# Design review: a minibinder against a Hymenobacter sorting domain

An aspartate on a loop of the target, flanked by serine and glycine, was the most distinctive residue of this site, with several binder side chains gathered around it. The target was a T9SS type A sorting domain-containing protein from Hymenobacter sp., possibly a single domain of it, and the binder had 93 residues.

Target sequence: MNYYRLRLLDLDHTSTYGPVATLAVACGAASAVRLLPNPATSTVQILGLRAGQTLTVYGSDGRLVYAGPATEAAHQLEISGWATGLYLLHIRQADGTLAGTHKLVKQ

Starting binder: GKDNEFILAAESPKELILMFLSDDAKAEDVEIENGNVKFKSEKLRESLFRSLGRRLGFDVSKGEIESIVVRDNRLSIMFNVDGKYYLMMLEKQ

Here is the predicted structure of the unmutated complex.
């Protein structure tokens, strides 16, 4: 018999536990961030980032595969070594609040 | 523990998936292939999403499941609701 803790990645860089965790996370201003290309094979450009923002990317298995500060104008991710599949991109403000979420498809 | 409010007991990640489905779901209705969870029918996948919506308090008509993955005794479900993407994990303690 094993025990499993529920963890939902939707509110900050840390996980959220509990049955009352809601998906009614406050939506900030609409994000103009775009991922190009998407799907992608070797590189992805992330456009529309602002100074002070940070990026985290999780694989569909929940593993963190990238974390770093945003590069203005165009932030380039090198993904040729990433397994084929879906990835979740989180964009956060300097104060830690969630600014946007995006699906990245690696081919 | 009980201080985290959402601890589930199961024999395996496959059993966790079956717990979210209806009581008449069977082990053969769920297949795990290279970590990717597959269902015998799309209705079962939709049933899982409805169960998540009830537990987490969201409207299933406004979203869909993107992936269901089992790796290292972790069940991970990526889904979207109202254009936002979420990753739910059930992690072995």
């Amino acid at each position: 018999m094993n025990y499993y803790r529920l963890r939902l990645l939707d509110l900050d860089h840390t996980s959220t536990y509990g049955p009352v965790a809601t998906l009614a996370v406050a939506c900030g201003a609409a994000s103009a961030v775009r991922l190009l290309p998407n799907p992608a094979t070797s590189t992805v450009q992330i456009l529309g980032l602002r100074a002070g923002q940070t990026l985290t990317v999780y694989g569909s298995d929940g593993r963190l595969v990238y974390a770093g500060p945003a590069t203005e104008a165009a932030h380039q991710l090198e993904i040729s070594g990433w397994a084929t599949g879906l990835y979740l991109l989180h964009i956060r403000q300097a104060d830690g609040t969630l600014a946007g979420t995006h699906k990245l498809v690696k081919q | 523990g009980k201080d985290n409010e959402f601890i589930l007991a199961a024999e395996s990640p496959k059993e966790l998936i079956l717990m979210f489905l209806s009581d008449d779901a069977k082990a053969e209705d769920v297949e795990i292939e290279n970590g990717n969870v597959k269902f015998k029918s799309e209705k079962l996948r939709e049933s899982l999403f409805r169960s998540l919506g009830r537990r987490l308090g969201f409207d299933v008509s406004k979203g869909e499941i993107e992936s269901i993955v089992v790796r290292d005794n972790r069940l991970s479900i990526m889904f979207n609701v109202d254009g936002k993407y979420y990753l739910m994990m059930l992690e072995k303690q």

All structures and changes in binding were computed by a model, and none was measured.

That aspartate, target D61, faced the binder's fourth and fifth strands, while the first and sixth strands made backbone hydrogen bonds along target N2 to L9. Each candidate was made from the reference, meaning the best design up to that point, and compared with it. All mutations were in the binder.

## 1. A9F/F79L

Binder A9, in the first strand, lay against target M1 and Y3, and binder F79, in the fifth, touched target L8. The predicted outcome for A9F/F79L, relative to the starting design, was a loss, and neither mutation was kept.

The candidate could not be placed reliably on the target. Crowding at position 9 and a poorer fit at 79 were both possible causes.

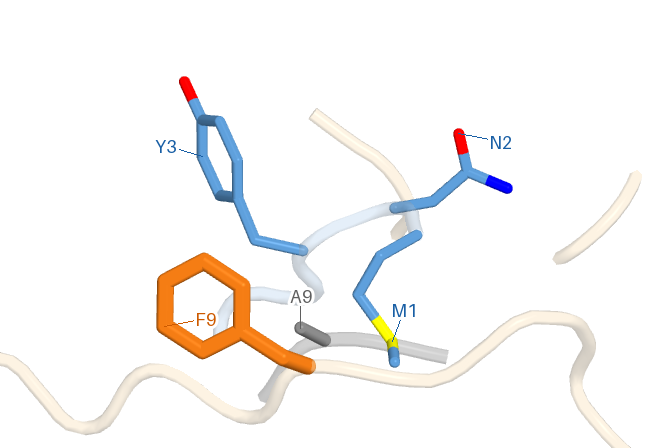
A9F near target M1, N2 and Y3, with the old side chain in gray, the new one in orange and target residues in blue. Here and below, any dashes link polar atoms that lie close in one sampled model; a bond that most other predictions lack is treated as absent in the text.

## 2. E11K

Binder E11, in the loop after the first strand, touched target M1 and made a backbone hydrogen bond to target N2. Under E11K, the modelled interface became stronger, and the candidate became the reference.

Lysine made the same contacts, while binder Q93 eased away from target Y4. The contacts did not explain the gain, though the change in charge may have suited the surroundings.

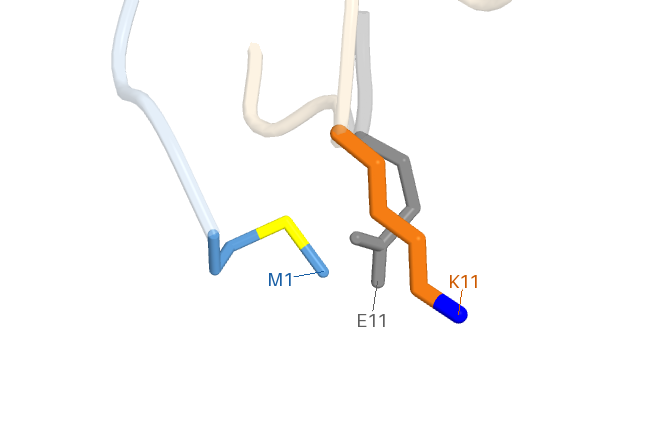
E11K beside target M1.

## 3. K84E

Binder K84, in the sixth strand, only grazed target C27 and T101. The K84E candidate was predicted to perform better than the reference, and replaced it.

Glutamate rested against target V25 and hydrogen-bonded to target T101, although binder Y86 lost touch with target D10. A carboxylate readily accepts hydrogen bonds from threonine, which probably made this marginal position useful.

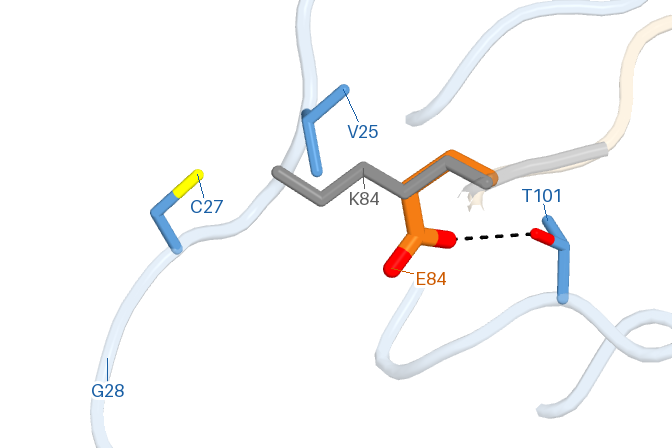
K84E among target V25, C27, G28 and T101.

## 4. E5T/E91D

Binder E5, in a loop, brushed target R5 and G18, and binder E91, in the sixth strand, paired with the backbone of target R5. The computed consequence of E5T/E91D was strengthened binding, and both mutations were carried forward.

Threonine lay against target R5 and hydrogen-bonded to it. Aspartate kept the backbone pairing and added a salt bridge to target R7, perhaps because the shorter acid placed its charge better. Either could have outweighed the contacts lost between binder R74 and target G62 and between binder F79 and target L23.

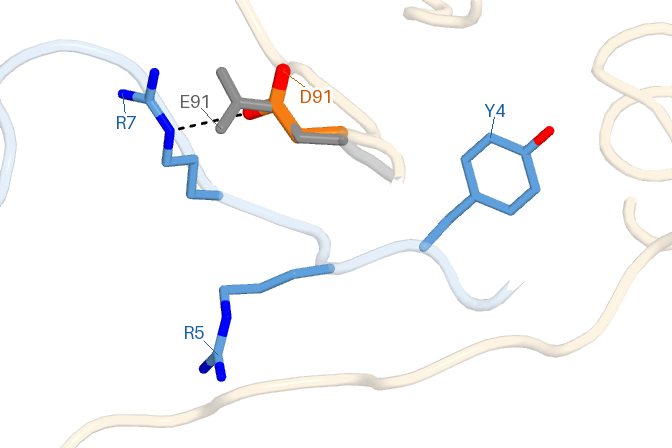
E91D with target Y4, R5 and R7.

## 5. R74V/L90I

Binder R74, in the fifth strand, hydrogen-bonded to the backbone of target D61 and sat near the like charge of target R7. Binder L90, in the sixth, touched target Y4 and L6. Predicted affinity following R74V/L90I turned out lower, and the reference stood.

Isoleucine kept leucine's partners, and binder M89 reached target G62, but valine made no lasting contact. Losing the hydrogen bond may have cost more than relieving the repulsion saved, although L90I could have contributed.

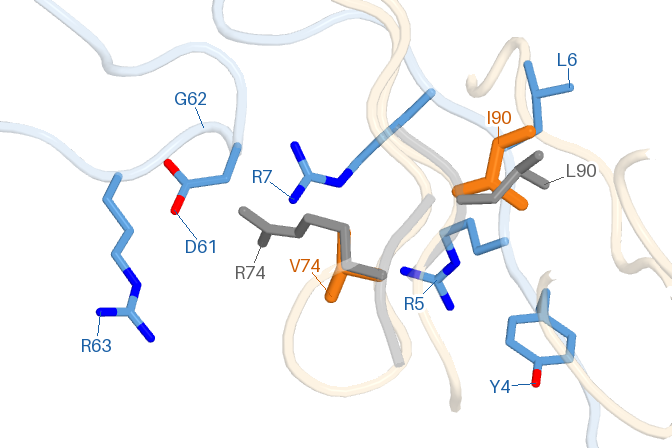
L90I and R74V with target Y4 to R7 and D61 to R63.

## 6. D72G

Binder D72, in the loop between the fourth and fifth strands, formed a salt bridge with target R63. It was changed to glycine, and what followed for modelled binding was no net effect. The reference kept aspartate.

Glycine had no stable partner on the target. The bridge apparently contributed little, as is common for ion pairs exposed to water.

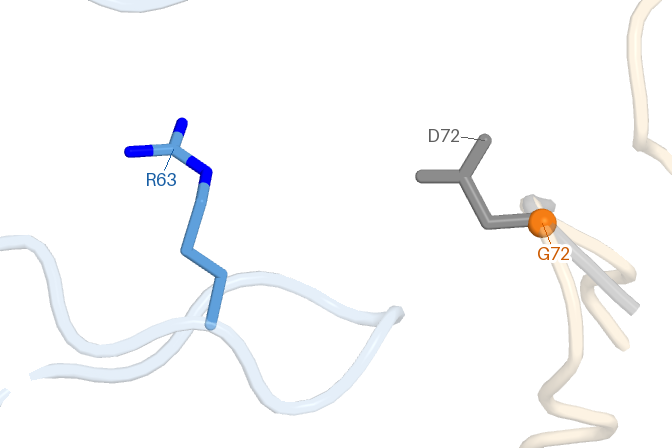
D72G beside target R63.

## 7. K11H

Binder K11 touched target M1 and made a backbone hydrogen bond to target N2. Compared with the reference, the predicted outcome for K11H was a wash, so lysine stayed.

Histidine reproduced those contacts. Since a mostly neutral residue did about as well as lysine, the earlier gain here may have come from removing glutamate more than from adding a positive charge.

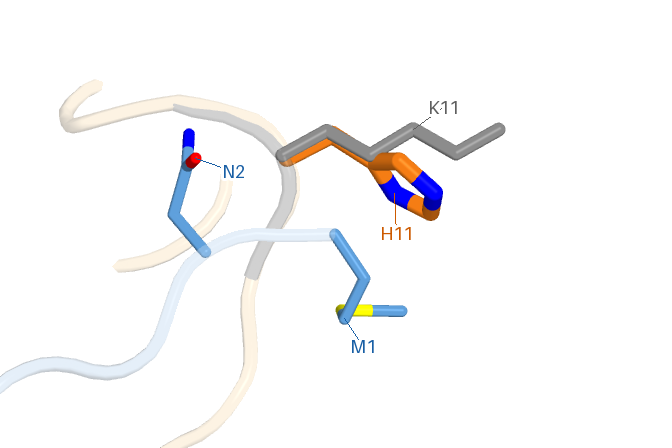
K11H with target M1 and N2.

## 8. D91W

Binder D91 paired with the backbone of target R5 and formed a salt bridge with target R7. Under D91W, the computed interface became weaker, and the mutation was dropped.

Tryptophan kept the backbone bond and leaned on target R7, but the salt bridge was gone. Binder T5 and M89 also stopped resting against target R5 and R7, respectively. The large ring seemed to disturb its neighbours without making up for the missing charge.

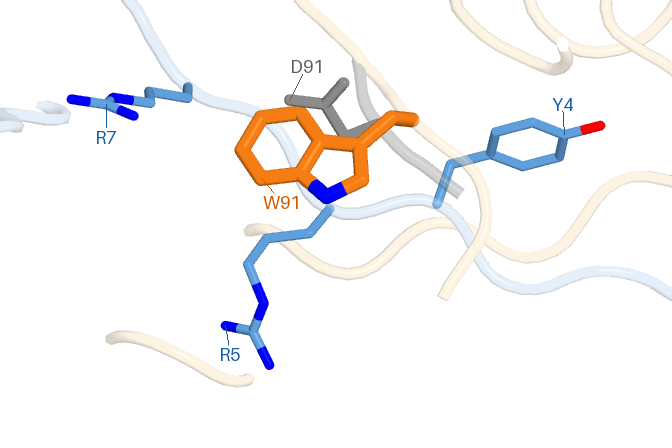
D91W with target Y4, R5 and R7.

## 9. S76Q/D91V

Binder S76, in the fifth strand, sat against target D61 and hydrogen-bonded to its backbone, while binder D91 engaged target R5 and R7. The S76Q/D91V candidate was predicted to perform far worse than the reference and was set aside.

No dependable arrangement of the complex emerged, so the new contacts were unknown. Valine could not form a salt bridge, and glutamine may have been too long for serine's place, but the effects were not separable.

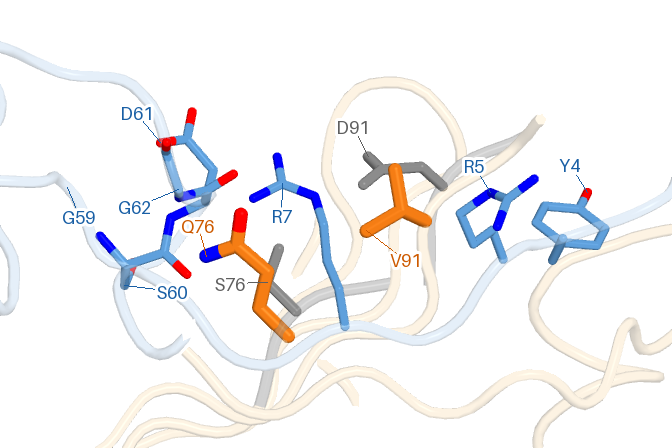
D91V and S76Q, laid onto the earlier design's pose, with target Y4, R5, R7 and G59 to G62.

## 10. Q93W

Q93, the binder's C-terminal residue, paired with the backbone of target Y3, touched target Y3, Y4 and R5, and hydrogen-bonded to that arginine. The modelled consequence of Q93W was weakened binding, and glutamine was retained.

Tryptophan preserved the backbone pairing and still touched target Y3 and R5, but gave up the Y4 contact and the hydrogen bond to R5. A slender polar side chain probably suited this spot better than aromatic bulk.

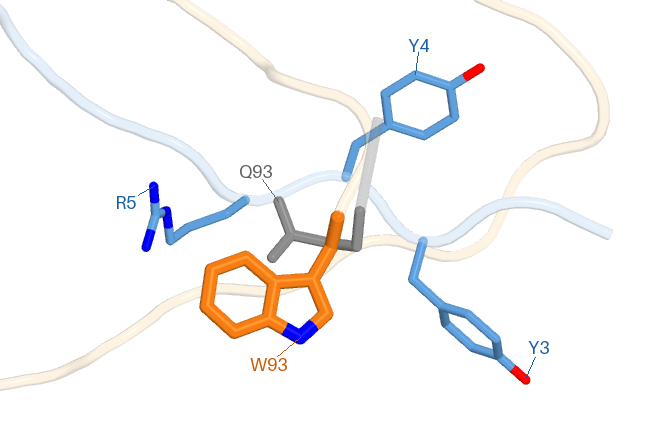
Q93W against target Y3, Y4 and R5.

## 11. D82F

Binder D82, in the loop before the sixth strand, had no persistent contact with the target. Expected affinity following D82F turned out essentially unchanged, and the reference remained.

Phenylalanine reached target A21, and binder F58 met target V20. These hydrophobic contacts were perhaps too peripheral to matter.

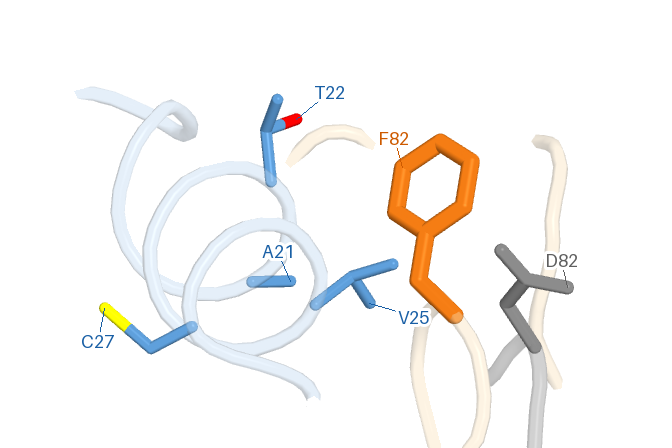
D82F near target A21, T22, V25 and C27.

## 12. A10K/L56F

Binder A10, in the first strand, paired with the backbone of target N2 and touched target Y4. Binder L56, in the second helix, touched target L8. The binder was changed by A10K/L56F, and what followed was a predicted impairment of binding. Neither mutation was kept.

Phenylalanine held on to target L8 and added packing and a backbone hydrogen bond with target L23, and further contacts appeared at target D10, G62 and L88. Lysine kept its backbone bond but no longer touched target Y4, and binder K11 left target M1. The losses around the first strand may have outweighed the additions, though neither mutation was tested alone.

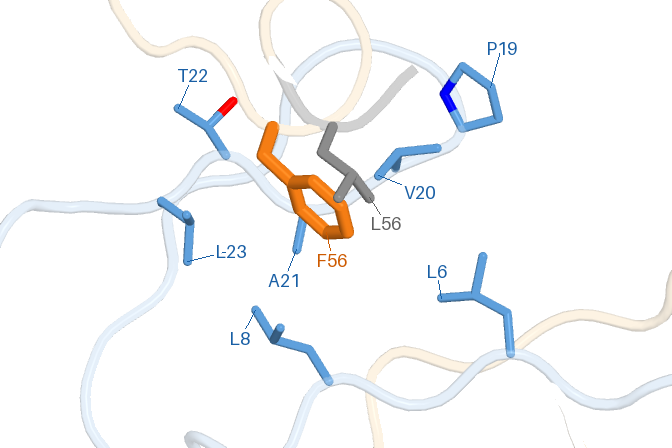
L56F with target L6, L8 and P19 to L23.

## 13. R74Y

Binder R74 hydrogen-bonded to the backbone of target D61, close to target R7. Against the reference, the computed outcome for R74Y was a large loss, so arginine stayed.

Tyrosine touched target S60 and D61 and hydrogen-bonded to the serine, and binder M89 also reached target D61. However, binder R71 lost its salt bridge and packing with that aspartate, and binder S76 no longer nestled against it. The ring probably gained its own contacts at the expense of a more valuable network.

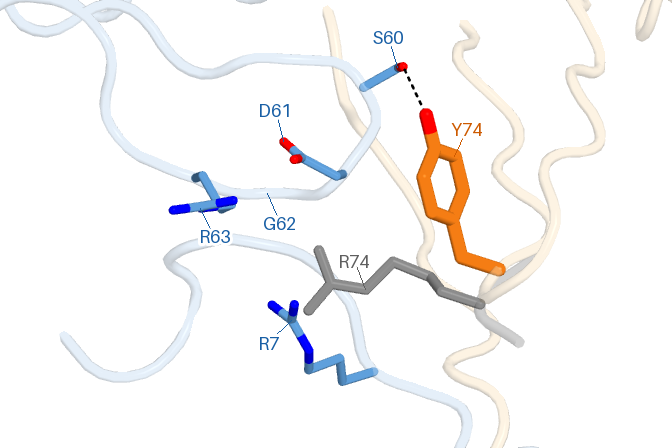
R74Y with target R7 and S60 to R63.

## 14. R71K/Y85E

Binder R71, in the fourth strand, lay against target D61 in a salt bridge. Binder Y85, in the sixth, covered target T101, H102 and K103 and made a backbone hydrogen bond to the threonine. Under R71K/Y85E, the predicted interface became far weaker, and the candidate was discarded.

Lysine kept the salt bridge, while glutamate kept the backbone bond and touched target L88, H102 and K103. Among other shifts, binder M78 left target S60, L86 and Y87 for K103. Loss of the aromatic surface or of arginine's geometry might have been responsible, but the contacts did not clearly account for so large a drop.

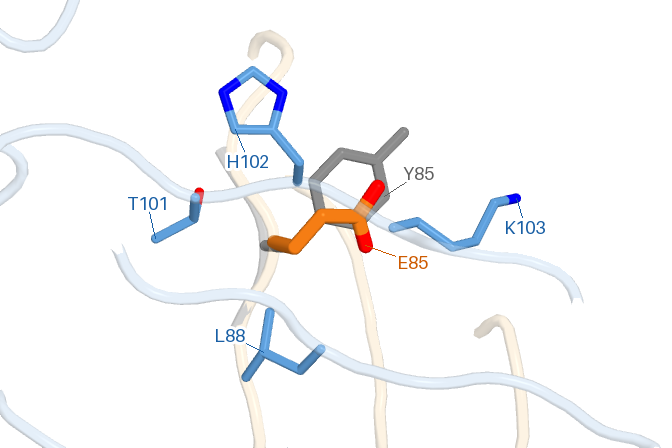
Y85E with target L88, T101, H102 and K103.

## 15. L56A/D91K

Binder L56 touched target L8, and binder D91 bonded to the backbone of target R5 and the charged group of target R7. In the model, the L56A/D91K candidate performed worse than the reference and was not carried forward.

Alanine touched target L6, and binder F58 took up target L8. Lysine retained only the backbone bond, and binder M89 lost target R7. A positive charge in place of the bridging acid was a plausible cause, consistent with D91W, although the smaller residue at 56 may have shared in it.

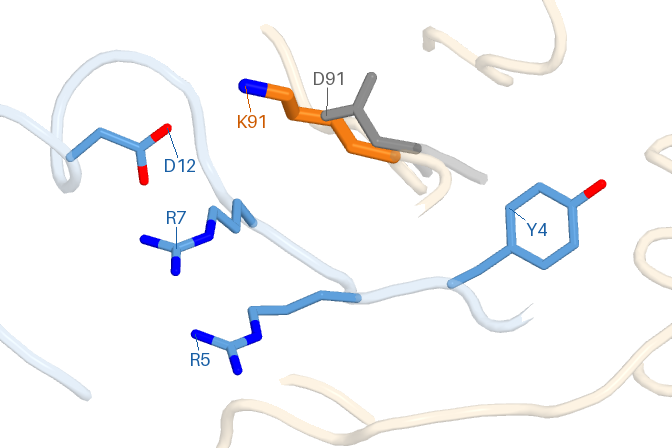
D91K with target Y4, R5, R7 and D12.

## 16. F6R/P13L

Binder F6, just before the first strand, rested on target L6 and paired with its backbone. Binder P13, in the first helix, scarcely reached target Y4. The predicted consequence of F6R/P13L was strengthened binding, and the candidate became the reference.

Arginine preserved phenylalanine's contacts, while leucine settled against target Y4 and made a backbone hydrogen bond to it. Binder L52, R55 and L56 closed around target L6, although binder K11 lost target M1 and binder M78 lost target S60 and Y87. Replacing proline frees a backbone NH, which may have allowed the new bond, but the gain could not be assigned to either mutation.

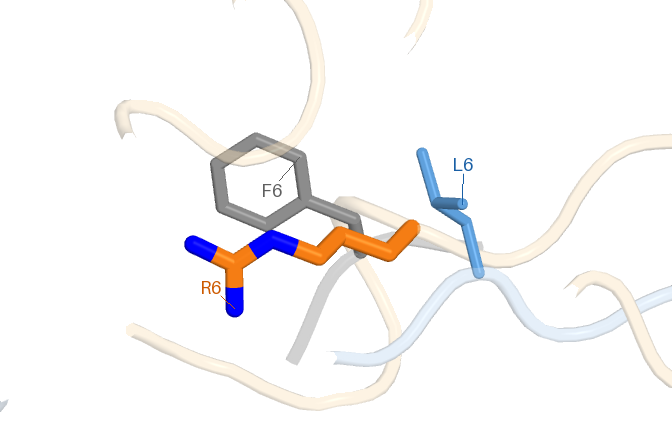
F6R beside target L6.

## 17. R71L

Binder R71 pressed against target D61 in a salt bridge, near the like charge of target R63. Computed affinity following R71L turned out far lower, and the reference was unchanged.

Leucine still touched the aspartate but offered it no countercharge. This single mutation suggested that the salt bridge was worth much more than relief from the nearby repulsion.

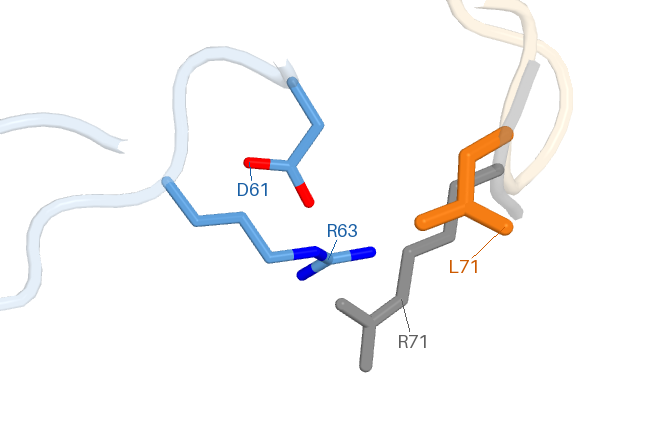
R71L with target D61 and R63.

## 18. R6A/E66R

Binder R6 lay along target L6 and paired with its backbone. Binder E66, in the fourth strand, met target K103 through packing and a salt bridge. The binder was changed by R6A/E66R, and what followed for predicted binding was severe impairment. Both mutations were rejected.

Alanine kept only the backbone bond, and the new arginine put a positive charge beside target K103. Binder M78 moved from that lysine to target S60 and Y87, and binder M88 reached target L6. Turning attraction into repulsion was a likely cause, though the packing lost at position 6 could also have mattered.

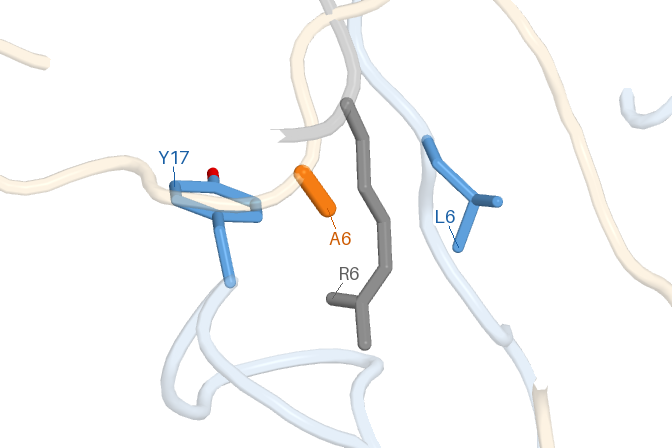
R6A with target L6 and Y17.

## The resulting design

The best design was candidate 16, which carried E5T/F6R/E11K/P13L/K84E/E91D. It was predicted to bind far better than the starting binder, and its interface was modelled with confidence.

Final binder: GKDNTRILAAKSLKELILMFLSDDAKAEDVEIENGNVKFKSEKLRESLFRSLGRRLGFDVSKGEIESIVVRDNRLSIMFNVDGEYYLMMLDKQ

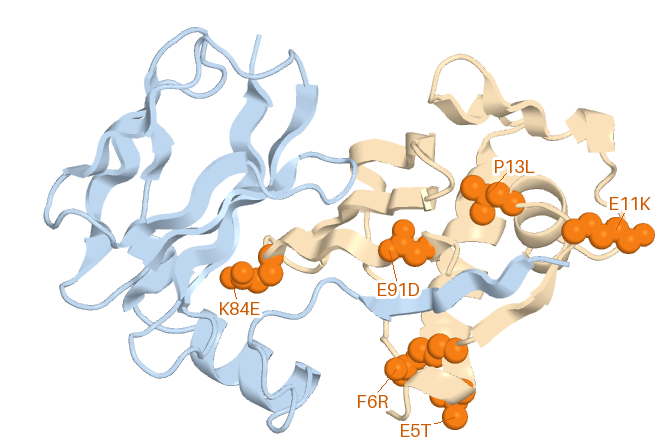
The whole final complex, with the target in pale blue, the binder in pale orange and side chains that differ from the start as orange spheres.

## What the target wanted

The predictions favored a binder that paired its backbone with target N2 to L9, through positions 6, 8 and 10 on one side and 87, 89, 91 and 93 on the other. Around that pairing, binder leucines at 13, 16, 52, 56 and 90 covered target Y4 and L6. The preferred side chains were aspartate at 91 for target R7, glutamine at 93 for target R5, glutamate at 84 for target T101, and lysine or histidine over glutamate at 11. Binder T5, R6 and L13 were favored too, though each arrived with another mutation.

At target D61, the predictions favored arginine at both binder positions 71 and 74. Evidence from paired mutations also supported keeping the small serine at 76, the tyrosine at 85 and an acid at 66 opposite target K103. Binder positions 72 and 82 tolerated the changes tried. The predictions argued against removing the countercharges for target D61, R7 and K103, and against large aromatic residues at binder positions 74, 91 and 93, where packing came at the expense of existing polar bonds.